Fitting an antibody Fv to an acidic face of 4-oxalocrotonate tautomerase

This site on 4-oxalocrotonate tautomerase from Symbiobacterium poses an awkward chemical problem. Its helices and loops mix exposed carboxylates with small nonpolar patches, so a binder must cover the greasy parts without stripping water from charges it cannot satisfy. All structures and binding effects here are computed rather than measured, and they may be mistaken.

Target: MHRERSDRPMPFVTVDHFAGVDPQVRRLLQQRVAQVVVETLGAPPENVRVFTRAFSPEDAYRGDGDAAAALPMIRVELMSGRPLELKRRLMVALARTVAETLEVDVAQIRTVMYENEPYHFCFGETPR

Starting Fv: VH: EVQLVESGGGLMRPGGSLKLSCAASGFDLSKFSMSWVRQTPEKRLEWVAYIRRIGGIAYYADTEKGRFTISRDNAKNTLYLQLSSLKIEDTAMYYCVRPPDPKNPKYYWGQGTSVTVSS VL: DIKMTQSPSSMYASLGERVTFTCKASQDIYKQLSWFQQRPGKSPKTLIYRASKLIDGVPSRFSGSGSGQDYSLTISSLEYEDMGVYFCLQNFKQPGTFGGGTKLELK

Binder residues carry HC or LC, for heavy or light chain, and unprefixed residues are the target's. Numbering is sequential along each chain.

In the starting model, HC S33, Y50 and R52 converge on the target's E103, while the rest of CDR-H2 lies against the helices bearing V25, R32 and E100. CDR-H3 reaches D105, and the LC meets P57, E58 and D66.

Round 1. The edit is I to A at HC position 57, where isoleucine rests against Q24 and V25. It is predicted to make the Fv bind worse and is dropped. The variant has no dependable pose, but alanine is probably too short to cover this helical surface.

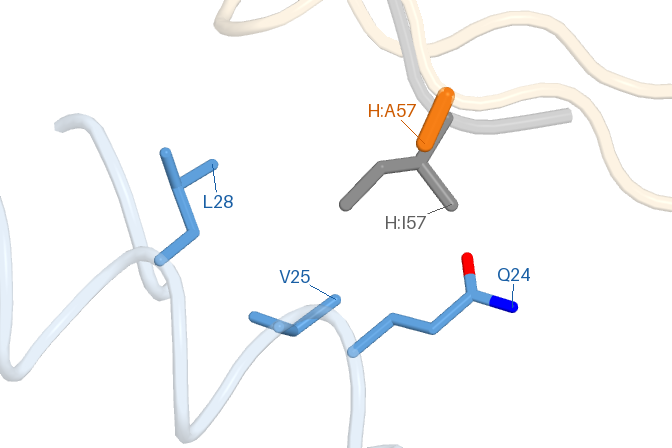
HC I57A, laid onto the earlier pose near Q24, V25 and L28, with the old side chain gray, the new one orange and target residues blue. Throughout, dashed lines are the polar contacts of just the one model drawn; the text follows the consensus of the predictions, so the two can differ.

Round 2. The edit is G to L at HC position 55, a CDR-H2 glycine that just grazes L28. Afterwards, the binder is expected to hold the target more loosely than the best design so far, so glycine stays. No reliable pose emerges. Leucine may crowd the helix, or the turn may need backbone angles that glycine adopts more easily.

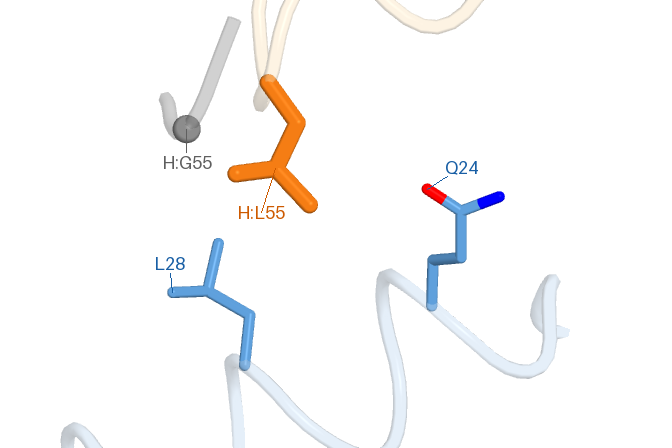
HC G55L beside the target's Q24 and L28.

Round 3. The edit is P to I at HC position 102, where proline lies against E103, V104 and D105. This reduces predicted binding and is discarded. The variant's placement is uncertain, though proline's ring plausibly holds CDR-H3 in a shape that fits this target loop.

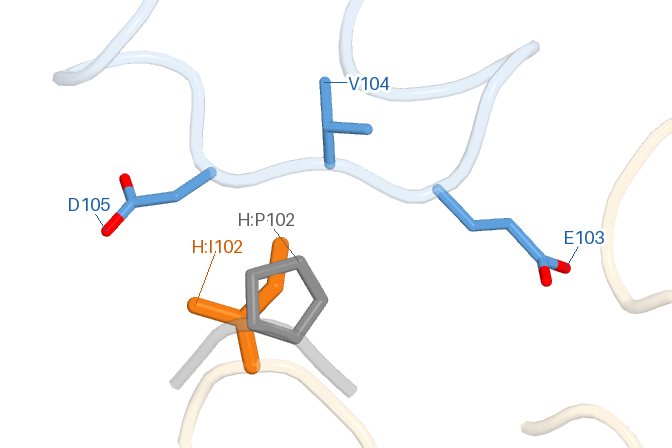
HC P102I with the target's E103, V104 and D105.

Round 4. The edit is Y to H at HC position 59, where tyrosine packs against D22. It makes the modelled binding better and is carried forward. Histidine still touches D22, and a smaller, more polar ring may suit that carboxylate. The interface also resettles, with new packing of HC Y50 on E103, HC I57 on L28 and LC Y30 on A67. Meanwhile HC P102 leaves E103, HC K103 loses its salt bridge to D105, and LC Y30 its hydrogen bond to E58, so the gain may not be purely local.

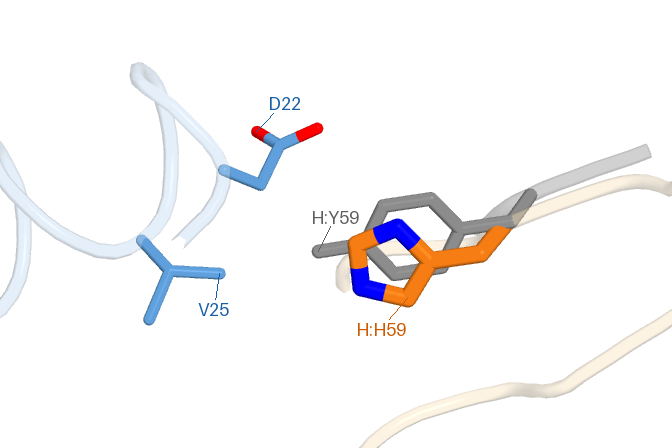
HC Y59H near the target's D22 and V25.

Round 5. The edit is Y to D at HC position 50, whose tyrosine packs against E103 and hydrogen-bonds to it. The computed grip is looser than that of the best design so far, and tyrosine stays. There is no trustworthy pose to inspect, but repulsion between aspartate and E103 is a likely cause.

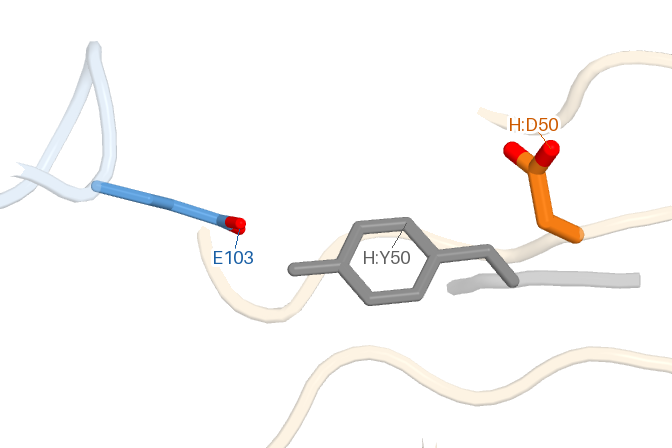
HC Y50D and the target's E103.

Round 6. The HC takes H back to Y at position 59, P to T at position 102 and K to N at position 103. The histidine touches D22, the proline touches D105, and the lysine has no lasting contact. Together the edits sharply reduce predicted binding, and none is kept. The pose is unresolved. Undoing round 4 and losing the proline could both contribute, but their shares cannot be separated.

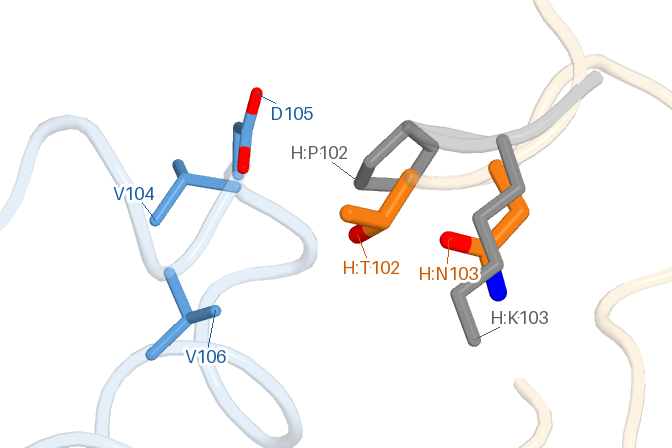
HC P102T and K103N near the target's V104, D105 and V106.

Round 7. The edit is R to K at HC position 52. This arginine packs on V25 and E103, forms a salt bridge with E103 and hydrogen-bonds to the T101 backbone. Lysine is predicted to make binding much worse and is rejected. No convincing pose remains. Charge alone seems insufficient, probably because the broad guanidinium group can engage a carboxylate and a backbone carbonyl at once.

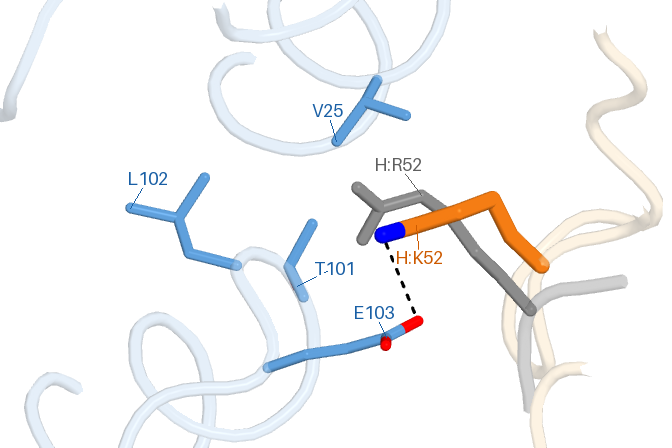
HC R52K among the target's V25, T101, L102 and E103.

Round 8. The edit is P to K at HC position 100, a CDR-H3 residue with no persistent target contact. The binder is now expected to hold on more tightly than the best design so far, and the edit is adopted. Lysine makes no persistent contact either, so contacts do not explain the gain. Added positive charge near an acidic surface, or altered loop flexibility, might account for it.

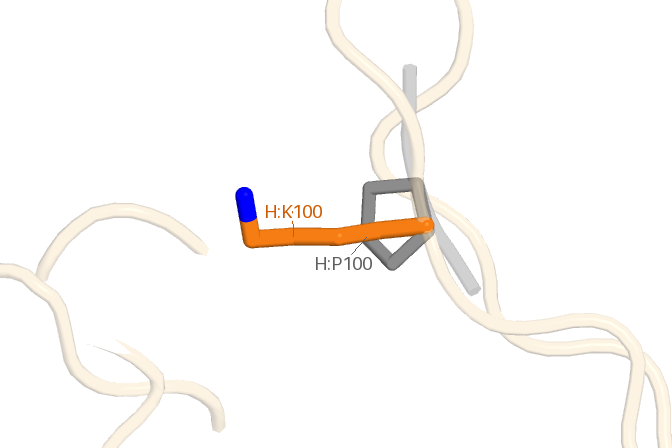
HC P100K, with no target residue close enough to draw.

Round 9. The LC takes D to N at position 28, Y to M at position 30 and K to Q at position 93. Of the old residues, only the tyrosine touches the target consistently, at P57 and A67. The combination boosts predicted binding and is carried forward. LC N28 packs on P57 and hydrogen-bonds to E58, LC M30 lies against F18, P57 and A68, and LC Q93 meets G20. An amide should suit E58 better than an acid, and flexible methionine may mould to the nonpolar patch, but no single edit can be credited.

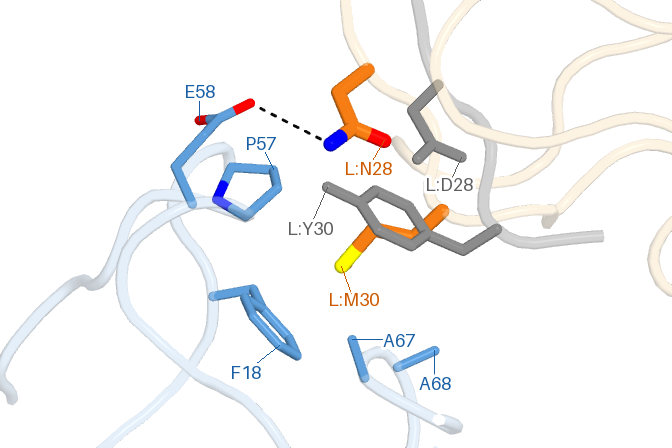
LC Y30M and D28N with the target's F18, P57, E58, A67 and A68.

Round 10. The edit is F to Q at LC position 92, where the ring now packs on F18 and P57. The Fv is predicted to bind about as well as before, and the edit is not taken up. Glutamine only brushes F18 and A19, LC Q32 gains packing on A68, and LC R50 loses its salt bridge to D66. Either the changes offset one another or the lost contacts contribute little.

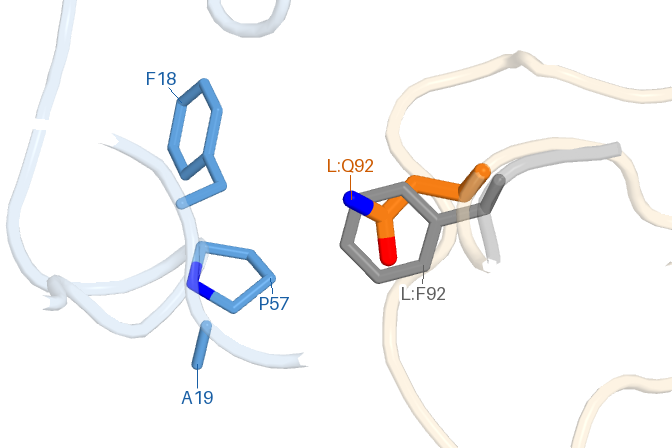
LC F92Q near the target's F18, A19 and P57.

Round 11. The edit is I to L at HC position 54, which sits against R32 and E100. The modelled hold is looser than that of the best design so far, so isoleucine remains. Leucine touches E100 and T101 but leaves R32. Since the two are isomers, shape is the likely issue, with branching next to the backbone fitting better between these helices.

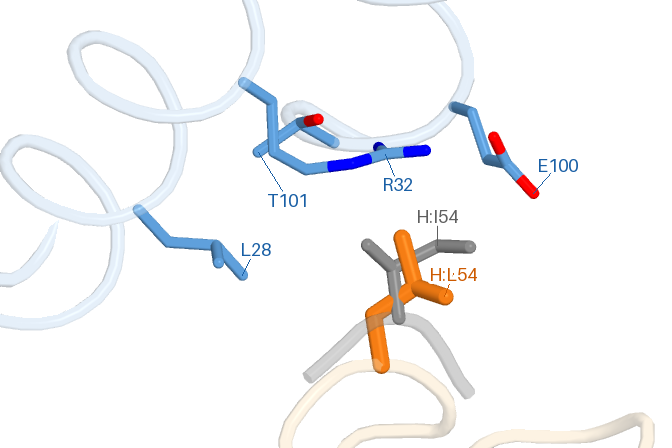
HC I54L among the target's L28, R32, E100 and T101.

Round 12. The HC takes S to T at position 33, Y to F at position 50 and I to L at position 54. The serine and tyrosine hydrogen-bond to E103, and the isoleucine touches R32 and E100. The set greatly reduces predicted binding and is dropped. Threonine keeps its hydrogen bond, while phenylalanine, lacking the hydroxyl, loses steady contact. Leucine spreads across L28, R32, E100 and T101, and HC I57 comes off L28. Leucine was already unfavorable alone, and the other edits may add to the cost.

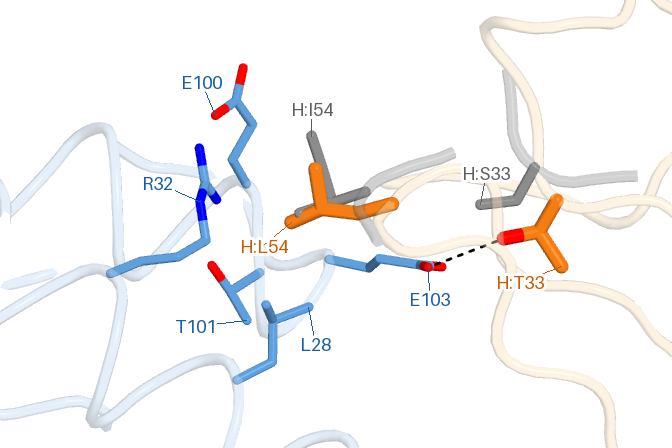
HC I54L and S33T with the target's L28, R32, E100, T101 and E103.

Round 13. The edit is I to W at HC position 54, again replacing the residue against R32 and E100. It makes computed binding much worse and is not kept. Tryptophan packs only on R32, and HC R52 loses its hydrogen bond to the T101 backbone. The bulky indole probably displaces the loop and disturbs the arginine.

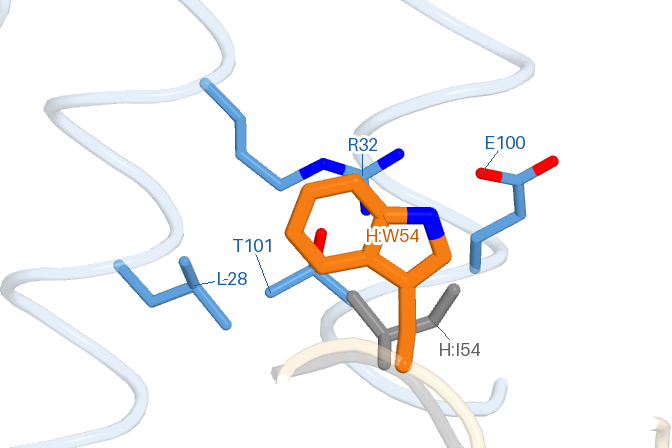
HC I54W near the target's L28, R32, E100 and T101.

Round 14. The edit is A to E at HC position 58, which has no regular contact with the target. The binder is expected to hold on about as tightly as the best design so far, and alanine is retained. Glutamate merely skims Q24 and presumably stays in solvent, where its charge costs little.

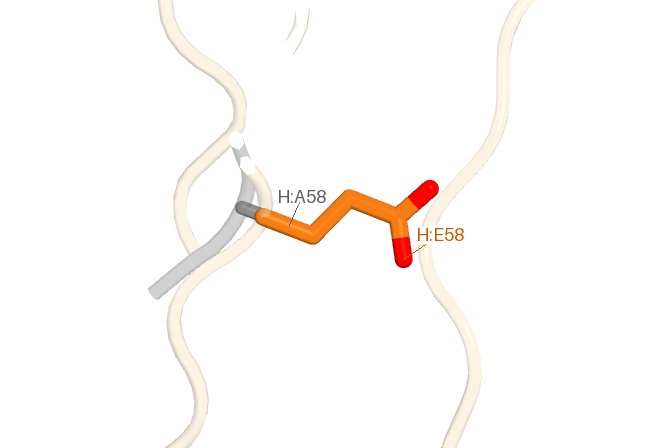
HC A58E, with no target residue within drawing range.

Round 15. The edit is P to K at HC position 102, currently packed against V104 and D105. This cuts predicted binding sharply, and proline stays. Lysine touches D105 without forming a salt bridge and loses V104. As in round 3, proline's compact shape and backbone restraint appear to matter, and a complementary charge does not replace them.

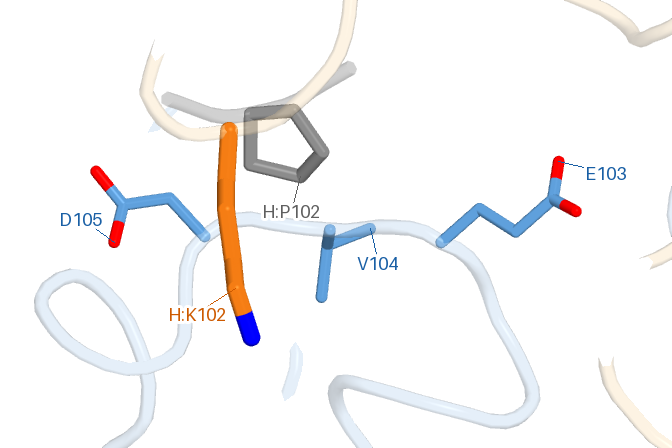
HC P102K beside the target's E103, V104 and D105.

Round 16. The edits are Y to N at HC position 50, A to E at HC position 58 and F to Q at LC position 92. The tyrosine engages E103, the alanine has no steady partner, and the phenylalanine packs on F18 and P57. The Fv is predicted to bind much as before, and the set is not adopted. Neither new HC residue keeps a contact, and LC Q92 only grazes F18 and A19. HC H59 gains a hydrogen bond to D22, while LC R50 loses its bridge to D66. HC Y50 is thus replaceable in this combination, which suggests that the trouble in round 5 was largely charge.

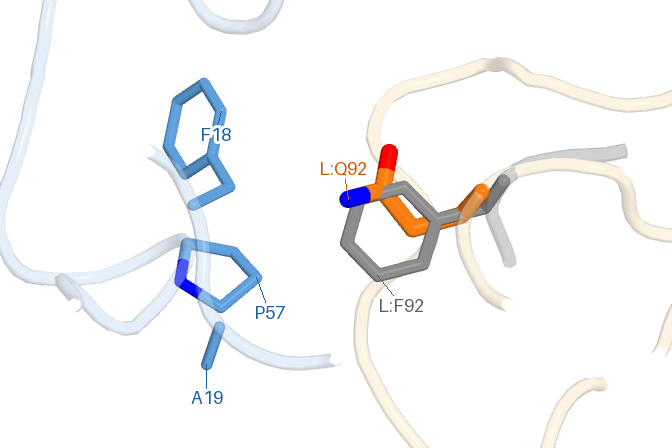
LC F92Q with the target's F18, A19 and P57.

Round 17. The edit is M to W at LC position 30, where methionine covers F18, P57 and A68. The predicted hold is looser than that of the best design so far, and methionine stays. Tryptophan touches only A67, LC N28 loses both P57 and E58, and the bridge from LC R50 to D66 breaks. The rigid ring probably cannot settle into the patch and pushes its neighbors away.

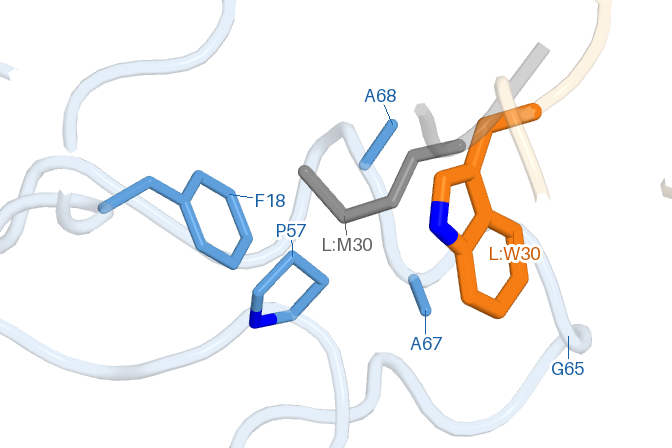
LC M30W near the target's F18, P57, G65, A67 and A68.

The best design overall comes from round 9 and carries HC H59 and K100 with LC N28, M30 and Q93. It is predicted to bind far better than the starting Fv, although confidence in its modelled interface is only moderate.

Final Fv: VH: EVQLVESGGGLMRPGGSLKLSCAASGFDLSKFSMSWVRQTPEKRLEWVAYIRRIGGIAHYADTEKGRFTISRDNAKNTLYLQLSSLKIEDTAMYYCVRPKDPKNPKYYWGQGTSVTVSS VL: DIKMTQSPSSMYASLGERVTFTCKASQNIMKQLSWFQQRPGKSPKTLIYRASKLIDGVPSRFSGSGSGQDYSLTISSLEYEDMGVYFCLQNFQQPGTFGGGTKLELK

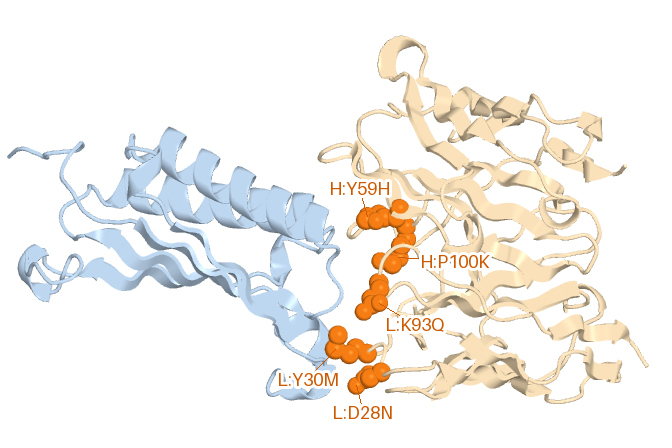
The final complex, with the target pale blue, the binder pale orange and side chains that differ from the start as orange spheres.

For this target, the predictions favor an interface built on arginine at HC 52, spanning E103 and the T101 backbone, with HC S33 and Y50 as supporting donors. Around it they favor isoleucine at HC 54 and 57 against the helices, glycine at HC 55, histidine at HC 59 beside D22, and proline at HC 102 against V104 and D105. Lysine at HC 100 is preferred without touching the target. On the LC, they favor, as a set, flexible methionine at 30 over F18, P57 and A68, with neutral amides at 28 and 93. HC 58 and LC 92 tolerate the polar replacements tried, and the salt bridge to D66 looks expendable. The things to avoid are an acid facing E103, lysine in place of the central arginine, loss of the HC 102 proline, a shortened side chain at HC 57, leucine at HC 54 or 55, and tryptophan at HC 54 or LC 30.